# Reshaping a minibinder for the helicase DHH1

The target is the helicase ATP-binding domain of the ATP-dependent RNA helicase DHH1 from Cryptococcus neoformans var. neoformans serotype D.

Target sequence: IPMALTGRDILARAKNGTGKTASFIIPTLNRINTSLSHIQALILVPTRELALQTSQVCKTLGAHIPNLQVMITTGGTTLRDDILRLQQPVHILVGTPGRILDLGSKGIASLNKCGVFVMDEADKLLSEDFMPVIEQTLALCPQERQVMLFSATFPWTVKEFKDQHMVQPYEI

Starting binder, our first lead: SKEEMEAAALHIEAVSLIFHKFANEDQFKDFLKKLKEFLKEDISPKLFEKMRQYLIEKFREYRKANQ

Structure prediction before any mutation:
């Protein structure tokens, strides 16, 4: 258990998809240094509603961290608003895969120092059609990164991602 | 239950990693109050209170050792 929280990849089964948000946010907050202005953690979720919920948990549990900057980006925000927001520091970026890849691939959001990569509801994120979006996004992050994967089910796409991109993850 | 005990242990370890993020015990207690709300479906109130008392004791030990 202690080693899982010190940077080892995490693989967690969440039967209801709702029950373990705090369990990935607390280790994520541990990795944030707000004296640095770059994106340090990326949290991928399948829906705008889950992104809003997750962002609120980050802000609530991180309320005592001075200057913590959490940004949400999904299909519900405009690209212009995202560009303007990203002119200021962002430490945690929460959003949906398509928008995040769009921002990252265009250089609008720099992920090259983002050492924490979280997928919540990974079975929904890793559809056969959208797996390449997730893999391209991960490729924008440092090769030395902590991957946390939370999923209710483990279809072949989730198992494939685990096998290809996670190194002996701590399983919860 | 076993799952409940495992969840408590995981969160004890996670919270212990972030003791340095809190300026004082009042901030830490406020954090634990917020954490309780997010863990209501995973950890019973009785078990959470044991977890809370343990964590406050460990936070005090951390503060004493680092002052």

Every structure and every effect on binding here is a computational prediction, not a measurement.

## 1. Q27N and D30H

On the binder's second helix, Q27 rests against target H64, while D30 has no lasting target contact. Does this pair of replacements raise, lower or preserve predicted binding?

Result: It lowers it sharply. Neither new residue holds a target contact. The shorter N27 may fall short of H64, but that need not explain the drop, since D30H also removes a charge. We keep the starting design.

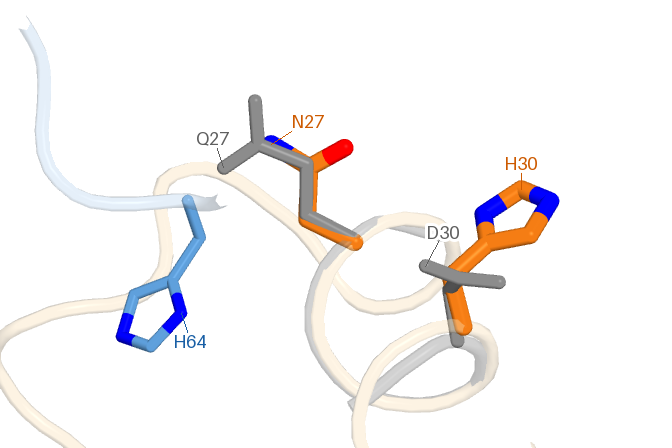
Q27N and D30H near target H64, with old side chains gray, new ones orange and target residues blue. Only one of the repeated predictions is pictured each time, with dashes for its possible hydrogen bonds; the text follows the consensus of the predictions, so the two can differ.

## 2. H11Y

Binder H11, on the first helix, lies against target S23. Compared with the current lead, does H11Y improve predicted binding?

Result: No, it declines. Y11 meets target A22, S23 and I26 and hydrogen-bonds to the backbone of target G19. Those added contacts do not explain the decline, though accommodating the hydroxyl may carry a cost. H11 stays.

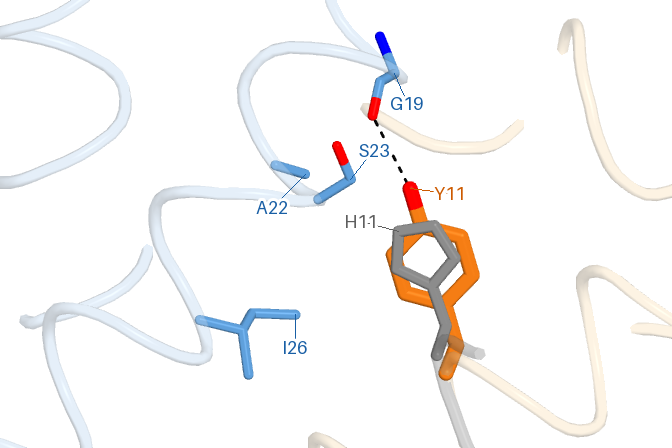
H11Y beside target G19, A22, S23 and I26.

## 3. E13W

Binder E13, on the first helix, touches target I1 and L5. Is the E13W mutant predicted to be a stronger binder?

Result: No, a weaker one. W13 reaches target I1, I10, P27 and I172. Binder H11 gains a hydrogen bond to the target's G19 backbone, but binder L17 loses target L5. The bulky ring may shift how the helix sits, and we leave it out.

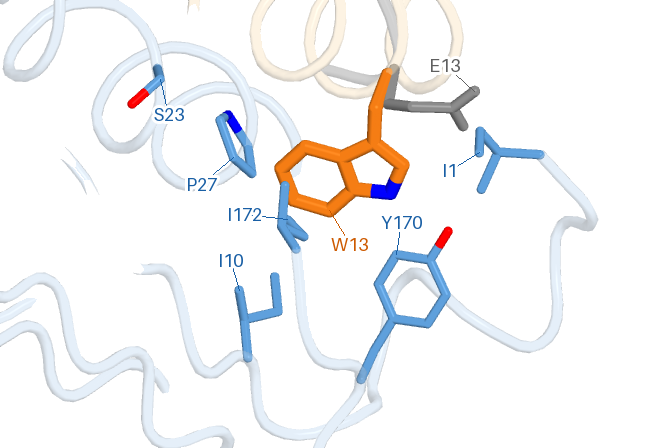
E13W near target I1, I10, P27 and I172, with the old binder laid onto the new pose.

## 4. F31Y and D42Q

On the binder's second helix, F31 nestles against target I26 and L61, and D42 meets target G19. If the binder carried F31Y and D42Q, would its predicted binding get stronger?

Result: No, it would weaken greatly, and the mutant cannot be placed reliably. A hydroxyl among hydrophobic side chains could be costly, but D42Q may contribute too. Neither is kept.

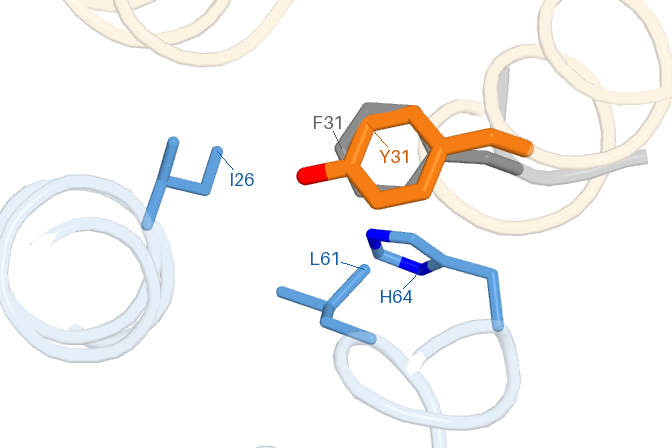
F31Y with target I26, L61 and H64.

## 5. D42H

Now binder D42, which lies against target G19, changes alone. Does D42H raise, lower or preserve modelled binding?

Result: It lowers it greatly. H42 still touches target G19 and adds a hydrogen bond to its backbone, so the contacts offer no explanation. Perhaps the negative charge matters here. D42 stays.

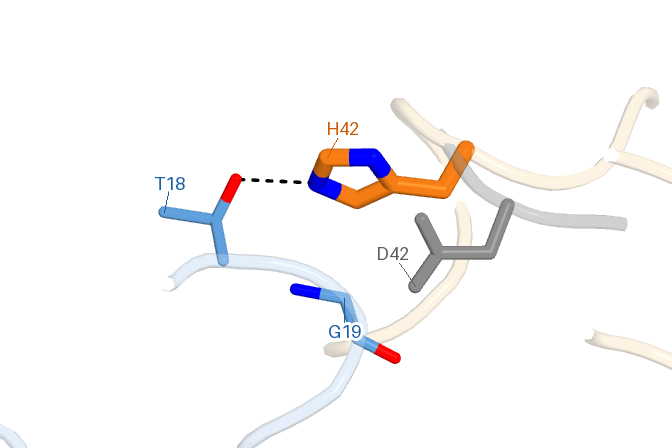
D42H beside target T18 and G19.

## 6. A14L

The small A14, on the binder's first helix, faces target I26 and P27. Does A14L improve predicted binding over the current lead?

Result: Yes, it improves. L14 keeps both contacts and adds target S23, which binder H11 gives up. Leucine probably fills hydrophobic space that alanine's single methyl group leaves empty. This mutant becomes the current lead.

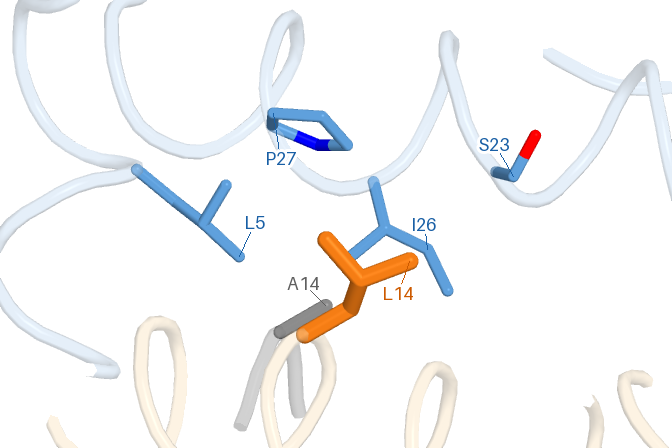
A14L among target L5, S23, I26 and P27.

## 7. D42E

In the current lead, binder D42 hydrogen-bonds to the backbone of target G19. Is the D42E mutant expected to bind more strongly?

Result: No, about as well. E42 touches target G19 without the hydrogen bond. Set beside D42H, this suggests that an acidic side chain matters more than that bond. The current lead retains D42.

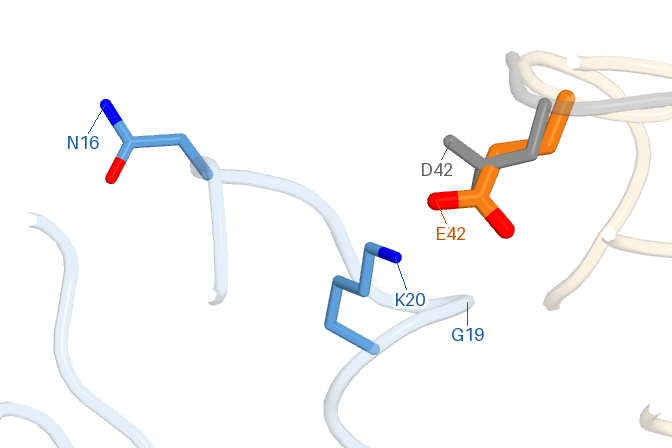
D42E near target N16, G19 and K20.

## 8. L10Y, I18S and F22N

On the binder's first helix, L10 touches target I172, and I18 meets target I26 and N30. In the following loop, F22 leans on target H64. With L10Y, I18S and F22N, would predicted binding strengthen?

Result: No, it would fall steeply, with no dependable bound arrangement. Trading two hydrophobic side chains for small polar ones plausibly strips away packing, although we cannot separate the three effects. All are discarded.

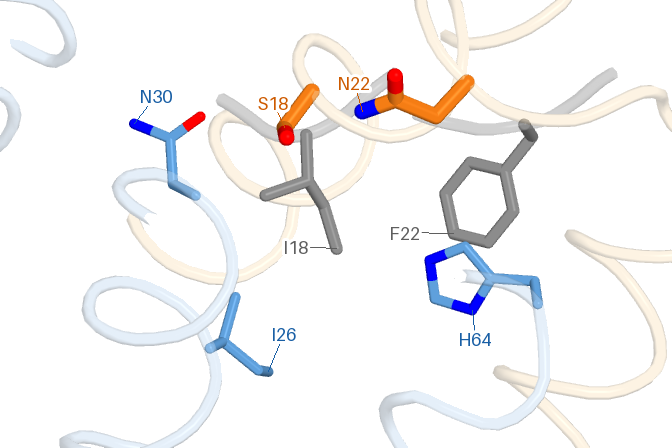
I18S and F22N near target I26, N30 and H64, with the mutant laid onto the earlier design's pose.

## 9. E3Q, V15F and L39M

On the binder's first helix, E3 has no regular target partner and V15 only grazes target I26. On the second, L39 contacts target G19. Do these replacements raise, lower or preserve computed binding?

Result: They lower it severely, leaving the binder's placement uncertain. F15 might crowd its neighbours, but without a trustworthy structure that is a guess. The current lead stands.

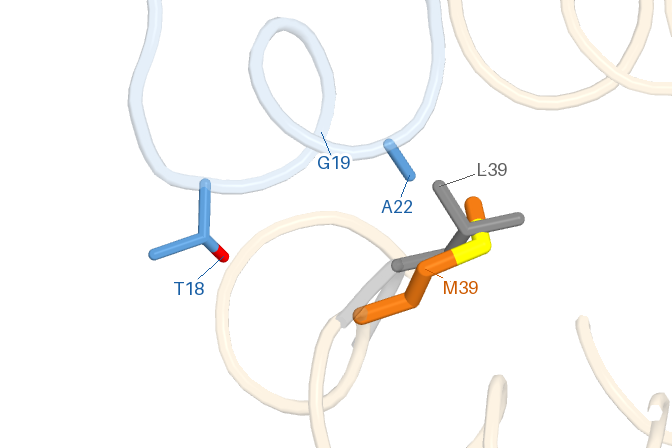
L39M beside target T18, G19 and A22.

## 10. L10D and K21R

Binder L10 rests on target I172. Further along the first helix, K21 touches target N30 and hydrogen-bonds to the target's I32 backbone. Against the current lead, do L10D and K21R improve predicted binding?

Result: No, it declines sharply. D10 merely brushes target P2, and R21 bonds to the target's N30 backbone. Binder E13 gains target P2, but binder L14 and I18 lose target S23 and I26, respectively. The helix seems to sit less snugly, possibly because a charge replaces a hydrophobic contact. We keep neither.

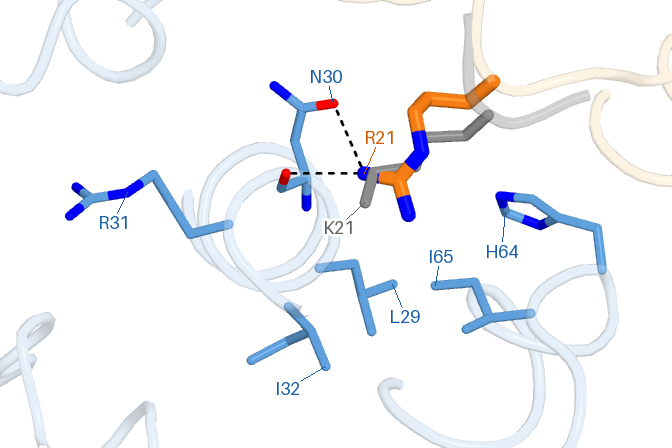
K21R near target N30, I32 and H64.

## 11. K21H and F38L

Binder K21 again starts at target N30 and I32. F38, on the binder's second helix, contacts target T18, V57, T60 and L61, and its backbone hydrogen-bonds to target T18 and G19. Is the mutant with K21H and F38L predicted to be stronger?

Result: Yes, stronger. H21 settles against target L29, H64 and I65, hydrogen-bonding to H64. L38 retains target T18, V57 and L61 but not T60 or G19, and binder L35 loses its packing against target L61. The histidine's new niche may explain the gain, though neither replacement is tested alone. Both enter the current lead.

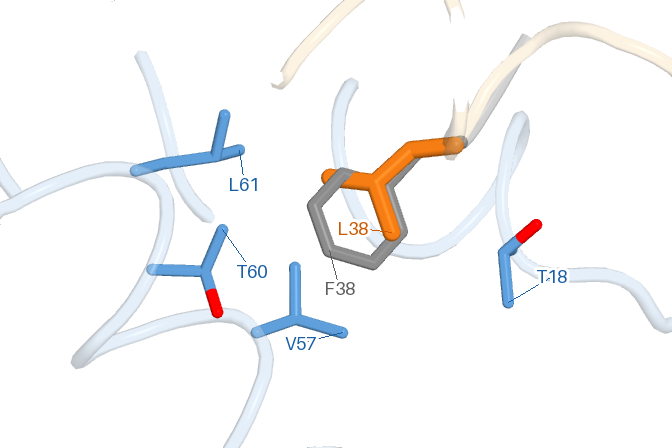
F38L with target T18, V57, T60 and L61.

## 12. L14Y and L17Q

On the binder's first helix, L14 covers target S23, I26 and P27, and L17 touches target L5. If the binder carried L14Y and L17Q, would modelled binding get stronger?

Result: No, it would weaken greatly. Y14 adds target I10, Q17 trades target L5 for a hydrogen bond to target N30, and binder H21 loses its bond to target H64. Tyrosine may be too large, or glutamine too polar. Both leucines stay.

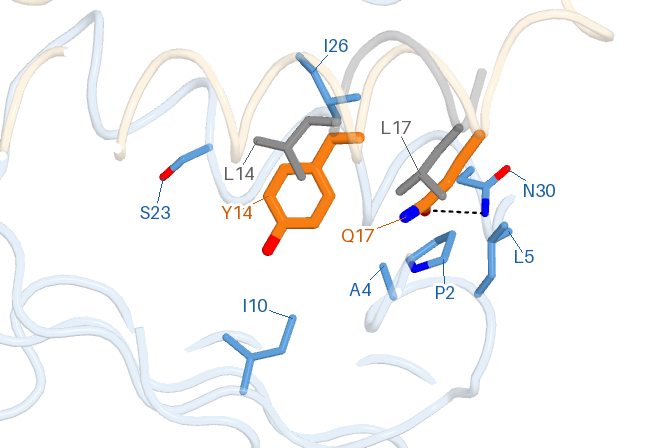
L14Y and L17Q among target L5, I10, S23, I26 and N30.

## 13. E13K, L14K and L17I

Binder E13 touches target I1, beside the same two leucines on target S23, I26, P27 and L5. Do E13K, L14K and L17I raise, lower or preserve predicted binding?

Result: They lower it drastically, and no convincing complex emerges. Burying a charged lysine at position 14 is a likely cost, though it is only one of three changes. None goes forward.

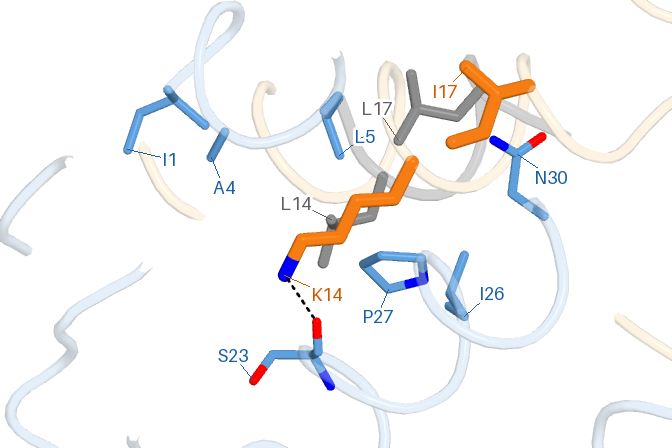
L14K and L17I near target L5, S23, I26 and P27.

## 14. E13L and L14Q

We start again with binder E13 on target I1 and binder L14 on target S23, I26 and P27. Do E13L and L14Q improve computed binding over the current lead?

Result: No, it declines steeply. L13 touches target I1 and P2, while Q14 meets target L5, I26 and P27 and bonds to the S23 backbone. Binder H21 loses target L29 and its bond to target H64. One hydrogen bond may not repay pulling an amide out of water. Both replacements are dropped.

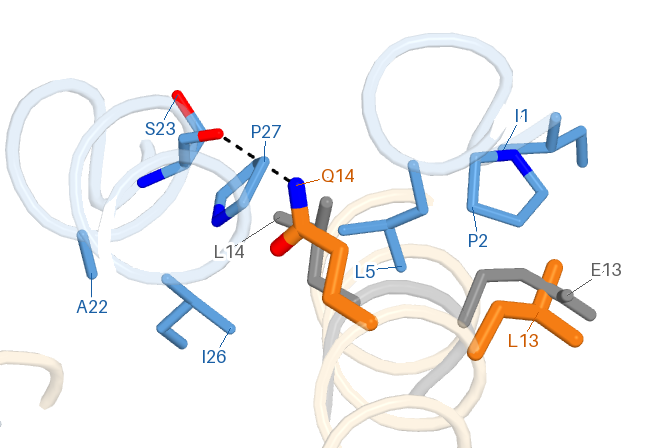
L14Q and E13L with target I1, P2, L5, S23, I26 and P27.

## 15. H11R and Q27R

In the current lead, binder H11 hydrogen-bonds to the target's G19 backbone, and binder Q27 touches target H64. Is the double arginine mutant a stronger binder in prediction?

Result: No, a far weaker one, whose position on the target is unresolved. Long, charged side chains may fit poorly here, and either could be responsible. The current lead is unchanged.

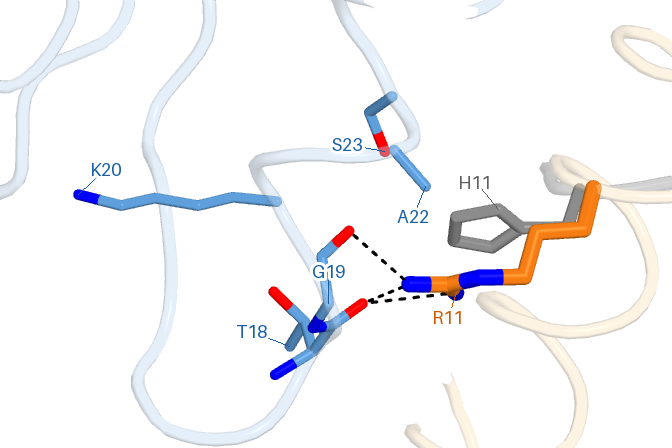
H11R near target G19, K20, A22 and S23.

## 16. K2S, H11F and K46E

Binder H11 bonds to the target's G19 backbone, while K2 and K46, on the binder's first and third helices, make no sustained target contact. With K2S, H11F and K46E, would predicted binding get stronger?

Result: Yes, it would. F11 lies against target A22, S23 and I26, while S2 and E46 remain without steady partners. Phenylalanine covers the patch that tyrosine reached, with no hydroxyl to accommodate. That is a plausible reason, but the lead has changed since H11Y, and the altered charges may help too. All three join the current lead.

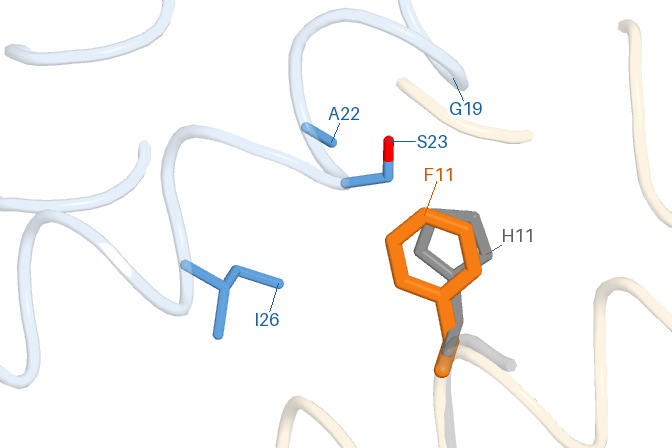
H11F beside target G19, A22, S23 and I26.

## 17. Q27N and K34Y

On the binder's second helix, Q27 meets target H64 and K34 meets target T60. Do Q27N and K34Y raise, lower or preserve expected binding?

Result: They lower it. Y34 keeps target T60, while N27 loses target H64. Both mutants containing N27 fare poorly, perhaps because asparagine suits helices less well, but each has a second replacement. Neither change is adopted.

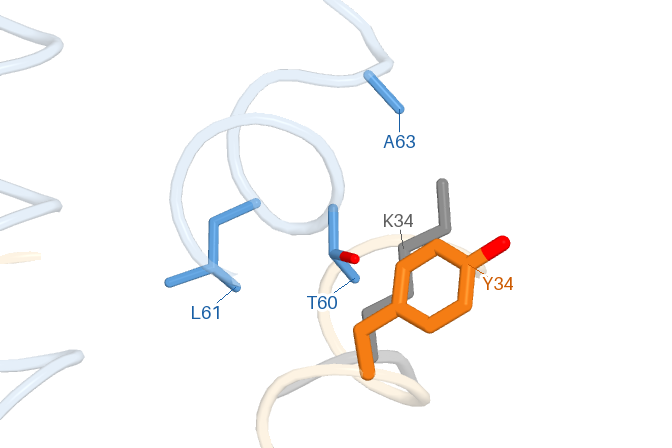
K34Y near target T60, L61 and A63.

## 18. L10M, V15Q and L35D

Binder L10 contacts target I172, and binder V15 skims target I26. L35, on the binder's second helix, lightly brushes target A22, I26 and L61. Compared with the current lead, does this mutant have improved predicted binding?

Result: No, it declines greatly, and the docking is unreliable. Polar groups at positions 15 and 35 may disturb hydrophobic packing, possibly within the binder itself. We discard all three.

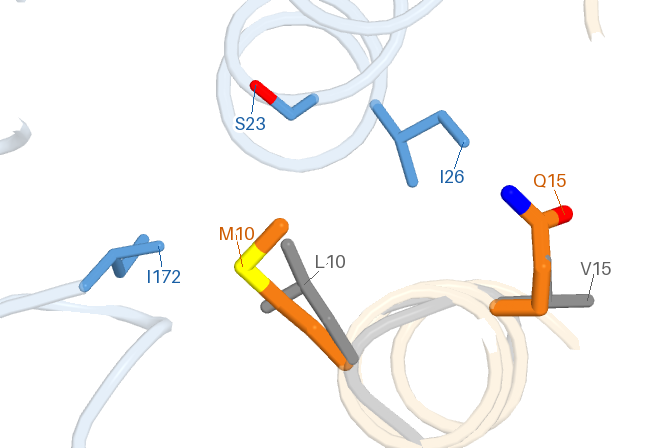
L10M and V15Q near target S23, I26 and I172, with the mutant laid onto the earlier design's pose.

## 19. Q27L

Binder Q27, resting on target H64, now changes alone. Is the Q27L mutant predicted to bind more strongly?

Result: No, about as well. L27 has no persistent target contact, so touching target H64 from here seems dispensable. That lost contact alone is therefore unlikely to explain the Q27N mutants. Q27 stays.

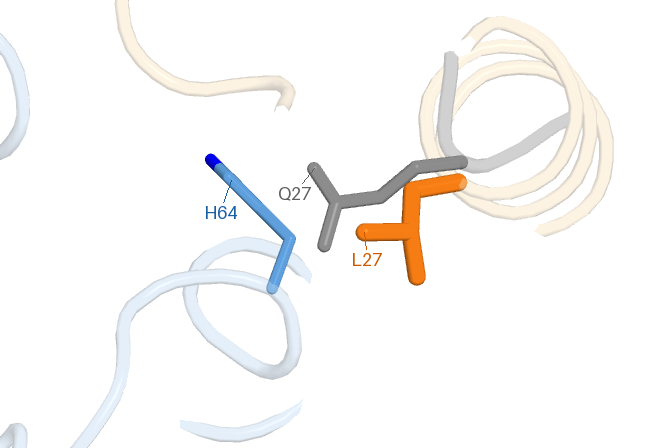
Q27L near target H64.

## The best design and what the target wants

The best design carries K2S, H11F, A14L, K21H, F38L and K46E. It is predicted to bind far better than the starting design, and its interface is modelled with confidence.

Final sequence: SSEEMEAAALFIELVSLIFHHFANEDQFKDFLKKLKELLKEDISPELFEKMRQYLIEKFREYRKANQ

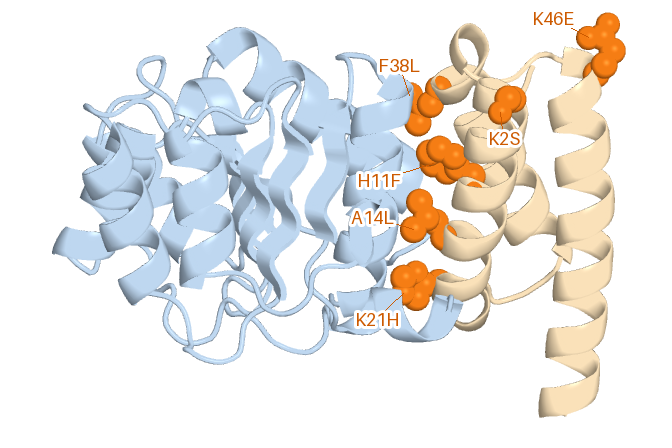
The whole final complex, with the target pale blue, the binder pale orange and side chains that differ from the start as orange spheres.

The predictions favor a hydrophobic face on the binder's first helix, with F11, L14 and I18 gathered around target I26, flanked by binder L10 on target I172 and binder L17 on target L5. Leucine at 14 is the only gain isolated by a single replacement, and mutants with tyrosine, lysine or glutamine there all do much worse, though each carries other changes. At 11, a plain aromatic ring appears preferable to tyrosine or arginine.

Around target H64, the favored design offers a hydrogen-bonding histidine at binder position 21 and a phenylalanine at 22. Its second helix sets nonpolar F31 and L38 against target L61, K34 against target T60 and L39 against target G19. Binder position 42 seems to prefer an acid, while 27 accepts glutamine or leucine.

The predictions argue against tryptophan at 13, histidine at 42, and charged or polar replacements within the hydrophobic face. Extra contacts and hydrogen bonds appear in several mutants that do worse, so what this target seems to reward is nonpolar side chains sized to fit without displacing their neighbours.